# Mutations in a minibinder directed at cytidine deaminase

This site on cytidine deaminase posed a mixed chemical problem: a binder had to cover nonpolar side chains and exposed backbone while accommodating nearby charges of both signs.

Target sequence: MERLVGIAKAASERAYAPYSRFPVGVALLTREGKVYEGANVENASYSLTICAERVAMGSAVGEGSRDFALLVLYTPTPHPTLPCGACRQFMAEFSPELEILVVYEGGRFETNLGSLFPQPFELDEELSRPSDREET

Starting 63-residue minibinder: RRRVPFFPDDPEDAEIAIEYFLARVEAGRADEEELVNLAEWLYAIGDDENLEFVEEVIRRRRR

In silico complex, binder last:
Amino acid sequence: MERLVGIAKAASERAYAPYSRFPVGVALLTREGKVYEGANVENASYSLTICAERVAMGSAVGEGSRDFALLVLYTPTPHPTLPCGACRQFMAEFSPELEILVVYEGGRFETNLGSLFPQPFELDEELSRPSDREET
Amino acid sequence: RRRVPFFPDDPEDAEIAIEYFLARVEAGRADEEELVNLAEWLYAIGDDENLEFVEEVIRRRRR
């Protein structure tokens, strides 16, 4: 646990956050035992900004890992920060019940994606549900 | 079947993963996939005592 927190903290120090001035670091443990990290990468074009969670998880998925065990989210702030809605949606694509450790200067607490984001958007599930009528 | 329980060039990932998943087993929170992965990692590093413990947990779950 503490080694993952240290990884997340170190990652936050490499964030590129000149616009928000709000660095975030992530350590991501896969169920296969791999560790990934991420820090937010901001862009002057808002749609190109990538949050720390998506940096870490995108790296893992790009290497073929899609099952995640724990995400540690670190912010160097006196108050906790939770993933934003876009990041919750992104993570829920792969691990809708992902356990999350939130770490900040004031403390830490455990939560999970299922309680933070209980009804993610699921395009394929909506489309794969049977036609709700019978055109037989 | 890539059972790569480690970051590609970093055995520290294995130590982190083993520590985390052993704690989940001890808390009764690990699922079968986690138990099997952990057993493979413990076998690979030669941790016979923890391997025996995890294998017994697997056997009891199956009964």
């Amino acid at each position: 646990m503490e080694r993952l927190v240290g990884i997340a903290k170190a990652a936050s120090e490499r964030a590129y956050a000149p616009y928000s001035r709000f660095p975030v670091g992530v350590a991501l443990l896969t169920r296969e035992g791999k560790v990934y990290e991420g820090a937010n990468v901001e862009n002057a074009s808002y749609s190109l900004t990538i949050c720390a969670e998506r940096v870490a998880m995108g790296s893992a998925v790009g290497e073929g890992s899609r099952d995640f065990a724990l995400l540690v989210l670190y912010t160097p702030t006196p108050h906790p920060t939770l993933p934003c809605g876009a990041c919750r949606q992104f993570m829920a694509e792969f691990s809708p019940e992902l356990e999350i450790l939130v770490v900040y200067e004031g403390g830490r607490f455990e939560t999970n994606l299922g309680s933070l984001f209980p009804q993610p958007f699921e395009l394929d599930e909506e489309l794969s549900r049977p036609s709700d009528r019978e055109e037989t | 079947r890539r059972r790569v329980p480690f970051f590609p060039d970093d055995p520290e990932d294995a130590e982190i993963a083993i520590e985390y998943f052993l704690a989940r087993v001890e808390a009764g929170r690990a699922d079968e996939e986690e138990l099997v992965n952990l057993a493979e990692w413990l076998y690979a590093i030669g941790d016979d005592e923890n391997l025996e413990f995890v294998e017994e947990v697997i056997r009891r779950r199956r009964r």

All structures and effects on binding described here were computed, and none was measured. Every mutation was made in the binder and judged against the working design, the best obtained up to that point.

## Valine in place of Glu34

When valine in place of Glu34 was modeled, the complex was essentially unaffected. The helix 2 glutamate had formed a salt bridge with target Arg31, which valine only grazed. Binder Asp31 and Glu33 also paired with that arginine, perhaps making a third carboxylate dispensable. The mutation was not kept.

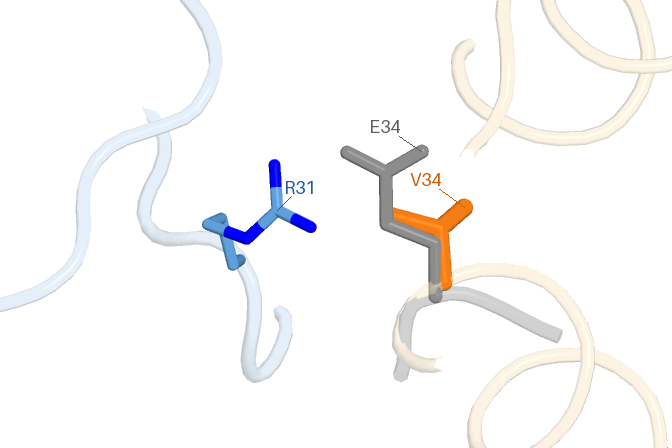
Valine (orange) in place of Glu34 (gray), beside target Arg31 (blue). These views use one predicted model apiece and draw its polar contacts as dashes; the text follows the consensus of the predictions, so the two can differ.

## Tyrosine in place of Ile16

The design with tyrosine in place of Ile16 was predicted to be an impaired binder. From helix 1, isoleucine had nestled against target Arg3, Leu4 and Val35. The mutant could not be placed reliably, suggesting that the larger ring fitted poorly there.

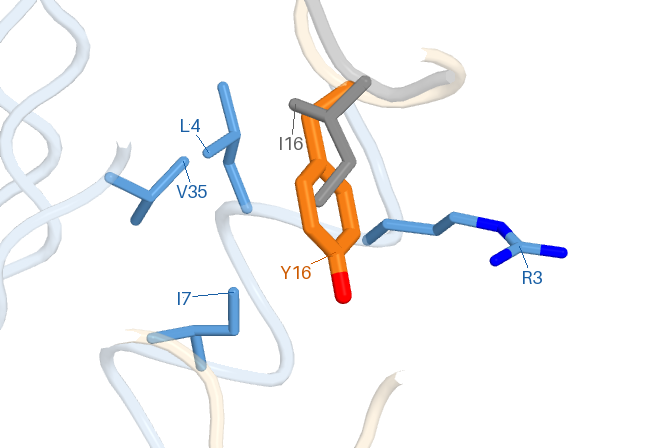
Tyrosine in place of Ile16, with target Arg3, Leu4, Ile7 and Val35.

## Aspartate in place of Tyr20

When aspartate was introduced in place of Tyr20, predicted binding was far weaker. The helix 1 tyrosine had covered target Met1, Leu29 and Leu70, and the mutant had no dependable binding mode. A short carboxylate would probably cover this nonpolar patch poorly and be costly to desolvate.

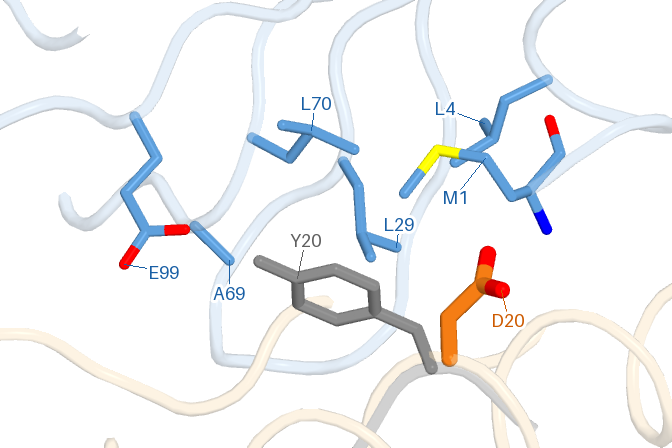
Aspartate in place of Tyr20, overlaid on the earlier pose near target Met1, Leu29 and Leu70.

## Serine in place of Glu15

Serine in place of Glu15 stabilized the modeled complex. A salt bridge from helix 1 to target Arg3 gave way to hydrogen bonding with that residue, partly through backbone. The smaller side chain may have let the arginine settle closer to the helix. This became the working design.

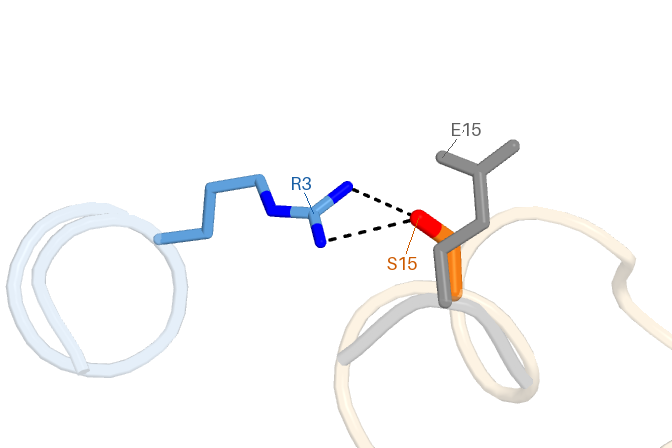
Serine in place of Glu15, beside target Arg3.

## Alanine for Pro5, proline for Phe6, glycine for Ala44

Alanine in place of Pro5, proline in place of Phe6 and glycine in place of Ala44 gave a roughly equivalent predicted binder. In the N-terminal loop, Ala5 gained contact with target Glu32, which position 6 still only brushed. Position 44 in helix 2 made no lasting contact either way. The mutations were not retained.

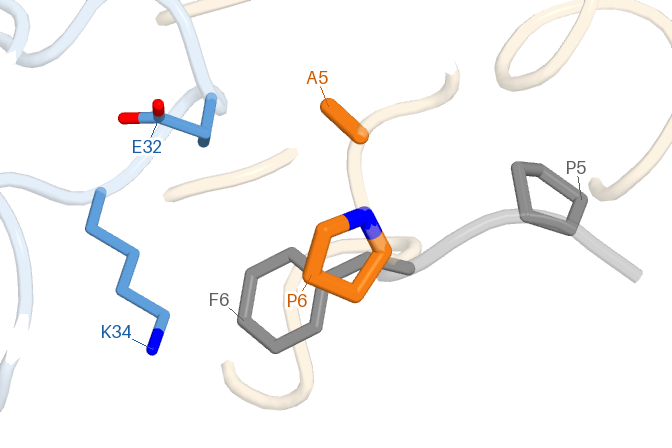
Alanine and proline in place of Pro5 and Phe6, near target Glu32 and Lys34.

## Alanine for Pro5, glutamine for Glu33 and Glu55

With alanine in place of Pro5 and glutamine in place of both Glu33 and Glu55, predicted binding scarcely differed, and the working design stood. Neutralizing binder position 33 removed a salt bridge to target Arg31 but also a like charge near target Asp67, changes that may have canceled. Positions 5 and 55 made no persistent contact.

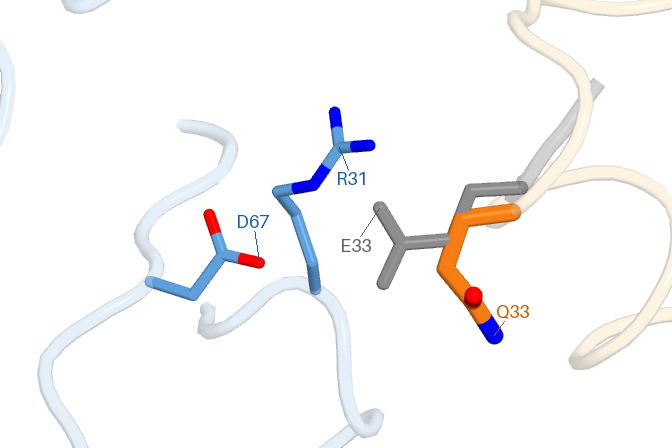
Glutamine in place of Glu33, with target Arg31 and Asp67.

## Lysine for Phe6, tryptophan for Ser15 and Glu34

When lysine in place of Phe6 and tryptophan in place of both Ser15 and Glu34 were modeled, the complex was strongly destabilized and its geometry uncertain. Ser15 had hydrogen-bonded to target Arg3, and Glu34 had paired with target Arg31. Bulky indoles may have crowded these arginines, although no single mutation could be blamed.

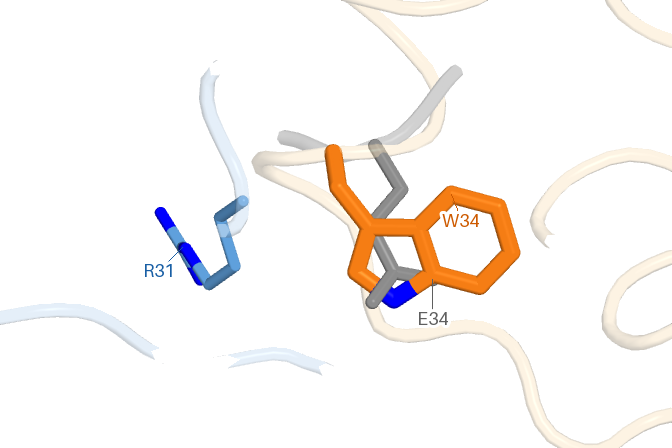
Tryptophan in place of Glu34, beside target Arg31.

## Threonine in place of Phe21

Threonine in place of Phe21 impaired the binder in the predictions. The helix 1 ring had rested against target Leu29, Arg31 and Ala69, which threonine was apparently too short to reach. The salt bridge from binder Arg24 to target Glu99 also disappeared, suggesting that the packing had supported it.

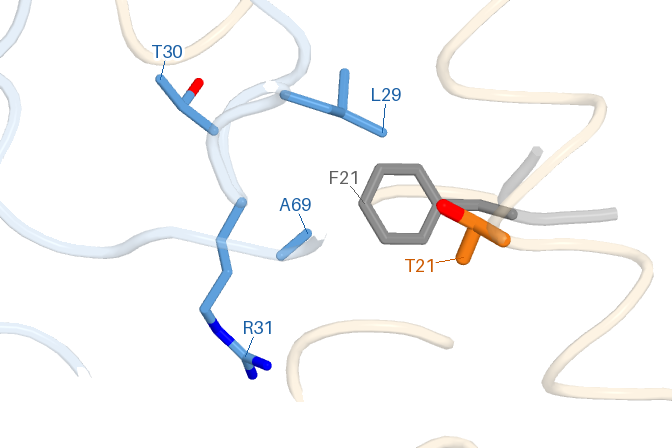
Threonine in place of Phe21, with target Leu29, Thr30, Arg31 and Ala69.

## Tyrosine for Pro8, lysine for Ser15, glutamate for Trp41

With tyrosine in place of Pro8, lysine in place of Ser15 and glutamate in place of Trp41, the computed complex was much weaker and poorly defined. Pro8 and Trp41 had both covered target Gly33, with Trp41 also contacting target Glu32. Lost packing may have contributed, as may new like charges near target Arg3 and Glu32.

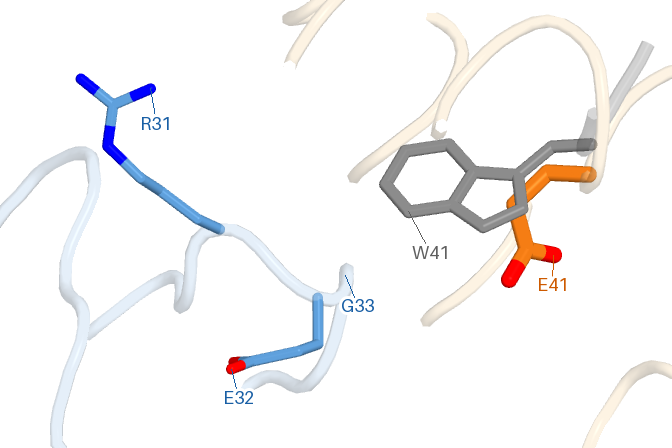
Glutamate in place of Trp41, with target Arg31, Glu32 and Gly33.

## Asparagine for Glu12, proline for Asp13, glutamate for Arg24

Asparagine in place of Glu12, proline in place of Asp13 and glutamate in place of Arg24 greatly destabilized the modeled complex, leaving no trustworthy placement. The original residues had engaged target Arg3, the Val35 backbone and Glu99, respectively. Proline could have distorted helix 1 and glutamate repelled target Glu99, but the effects were not separated.

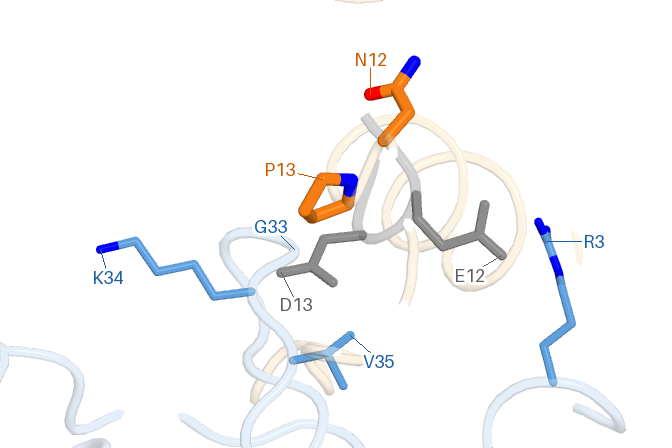
Asparagine and proline in place of Glu12 and Asp13, overlaid on the earlier pose near target Arg3 and Val35.

## Alanine for Pro5, proline for Phe6, valine for Phe7

Alanine in place of Pro5, proline in place of Phe6 and valine in place of Phe7 yielded a greatly improved predicted binder, which became the working design. Ala5 lay against target Glu32, and Pro6 skimmed it. Those two mutations had been neutral alongside Gly44, pointing to Val7 as important in this combination. Neither residue at position 7 touched the target steadily, so the contacts did not explain the gain.

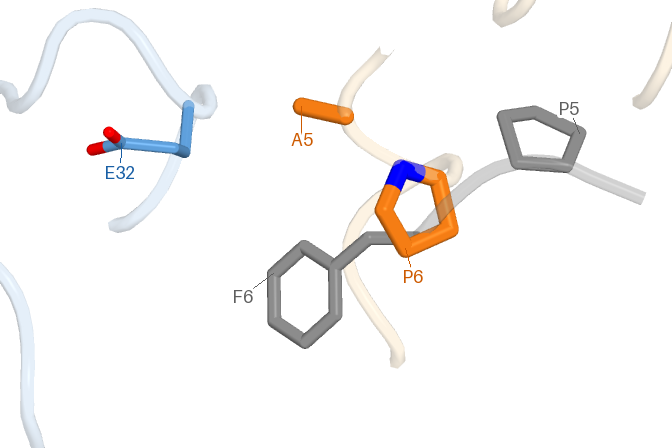
Alanine and proline in place of Pro5 and Phe6 near target Glu32, with the previous binder overlaid on the new pose.

## Leucine for Tyr20, alanine for Asp31, glycine for Asn37

Introducing leucine in place of Tyr20, alanine in place of Asp31 and glycine in place of Asn37 left predicted binding far weaker and the orientation unresolved. Tyr20 had covered the nonpolar patch, while Asp31 and Asn37 had held the side chain and backbone of target Arg31. Any of these losses, or glycine loosening helix 2, could have mattered.

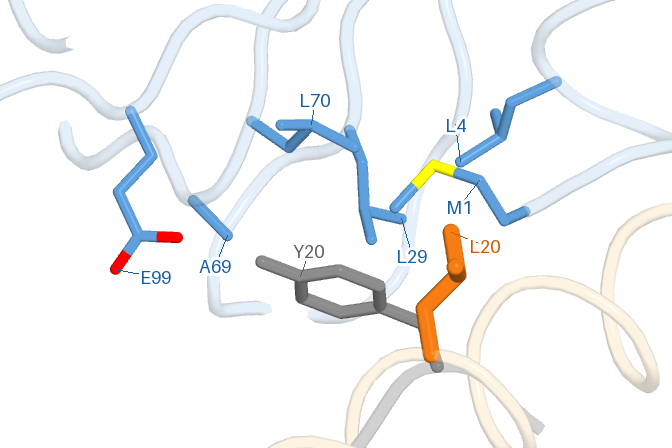
Leucine in place of Tyr20, overlaid on the earlier pose near target Met1, Leu29 and Leu70.

## Glutamine in place of Arg24

When glutamine in place of Arg24 was modeled, the complex was destabilized. The neutral amide lost the salt bridge from helix 1 to target Glu99, and binder Arg29 lost its own bridge to that glutamate. Positive charge at position 24 therefore appeared to secure this edge of the interface.

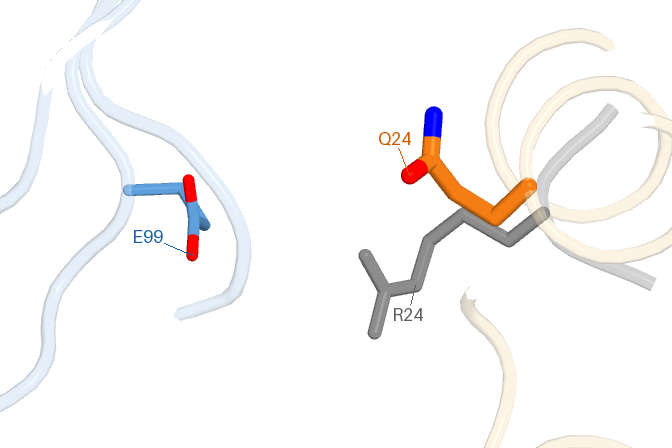
Glutamine in place of Arg24, with target Glu99.

## Tyrosine for Ile16, aspartate for Phe21, glutamine for Trp41

Tyrosine in place of Ile16, aspartate in place of Phe21 and glutamine in place of Trp41 gave a severely impaired predicted binder with no reliable docking. The original side chains had covered the target around Val35, Leu29 and Gly33, respectively. Tyr16 had already been unfavorable alone, and replacing two rings with polar groups plausibly compounded the damage.

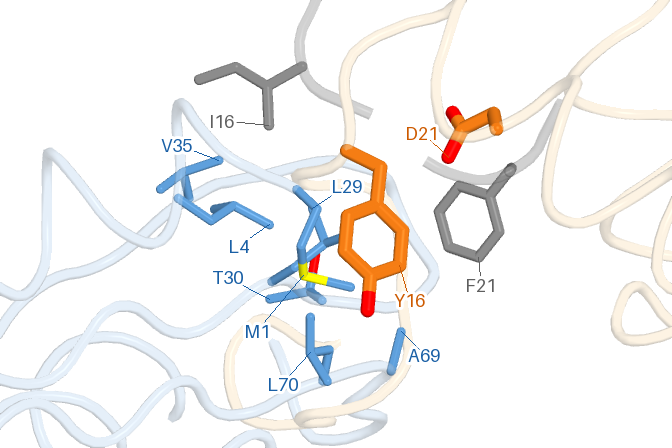
Tyrosine and aspartate in place of Ile16 and Phe21, overlaid on the earlier pose near target Leu4, Leu29, Val35 and Ala69.

## Glutamate for Ser15, aspartate for Glu33, alanine for Glu34

With glutamate in place of Ser15, aspartate in place of Glu33 and alanine in place of Glu34, computed binding was much weaker. Glu15 regained its salt bridge to target Arg3, but binder Glu12 lost its own, possibly through competition. Positions 33 and 34 both released target Arg31, perhaps a costlier change than losing either bridge alone.

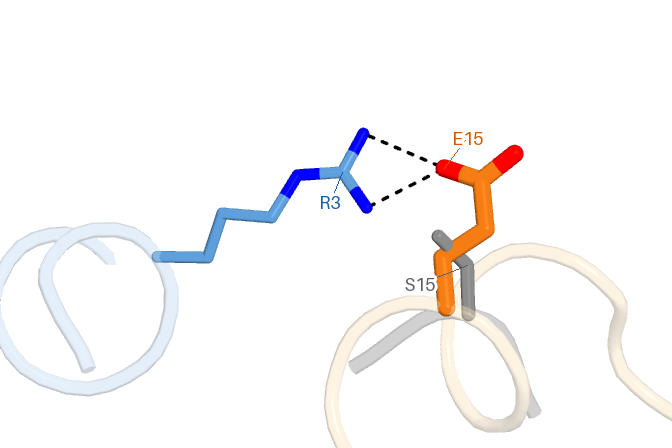
Glutamate in place of Ser15, beside target Arg3.

## Valine in place of Glu34, revisited

Valine in place of Glu34, modeled in the current working design, again left the complex about as stable and was not kept. The salt bridge to target Arg31 dwindled to a glancing contact, supporting the inference that it was dispensable.

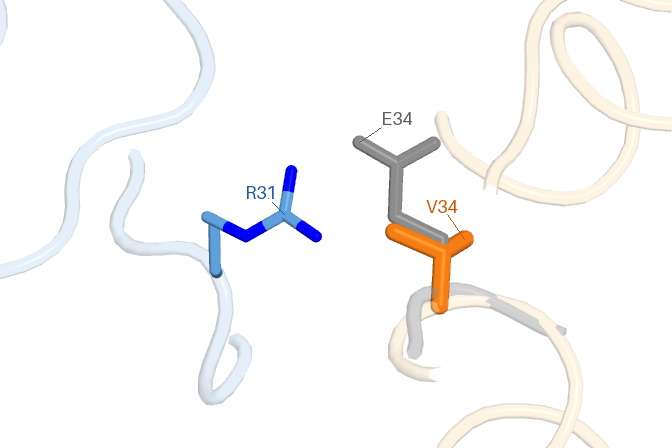
Valine in place of Glu34, beside target Arg31.

## Phenylalanine for Val7, glutamate for Ser15, methionine for Leu35

Phenylalanine in place of Val7, glutamate in place of Ser15 and methionine in place of Leu35 produced a greatly impaired predicted binder. Glu15 paired with target Arg3, while binder Glu12 and Glu19 both lost their bridges to it. Positions 7 and 35 had no lasting target contact. Two mutations reversed earlier adopted changes, but their shares of the loss were unknown.

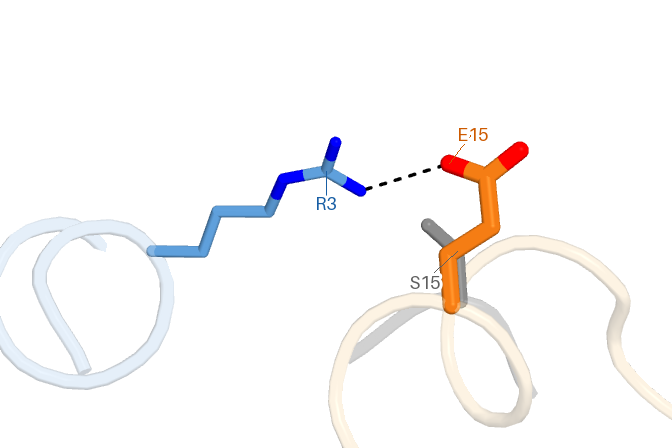
Glutamate in place of Ser15, with target Arg3.

## The resulting design and the preferences of the site

The best design carried alanine in place of Pro5, proline in place of Phe6, valine in place of Phe7 and serine in place of Glu15. It was predicted to bind far better than the starting minibinder, through a confidently modeled interface.

Final sequence: RRRVAPVPDDPEDASIAIEYFLARVEAGRADEEELVNLAEWLYAIGDDENLEFVEEVIRRRRR

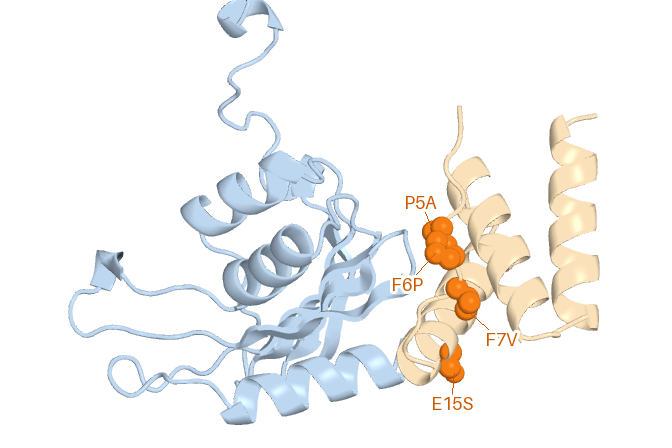
The final complex, with the target pale blue, the binder pale orange and the mutated side chains as orange spheres.

The predictions favored a hydrophobic center on binder helix 1: compact Ile16 against target Leu4 and Val35, and aromatic Tyr20 and Phe21 around target Leu29. Binder Pro8 and Trp41 covered target Gly33, while Asp13 and Asn37 hydrogen-bonded to target backbone, although these four were only changed in combinations.

Among the charged contacts, the models favored binder Arg24 opposite target Glu99, and a small hydrogen-bonding Ser15, flanked by Glu12 and Glu19, at target Arg3. The binder's acidic cluster around target Arg31 could spare the charge of Glu33 or Glu34, but perhaps not both. Its loop fared best with Ala5, Pro6 and Val7 together. The predictions argued against a bulky ring at binder position 16, short polar side chains at 20 or 21, loss of positive charge at 24 and glutamate at 15.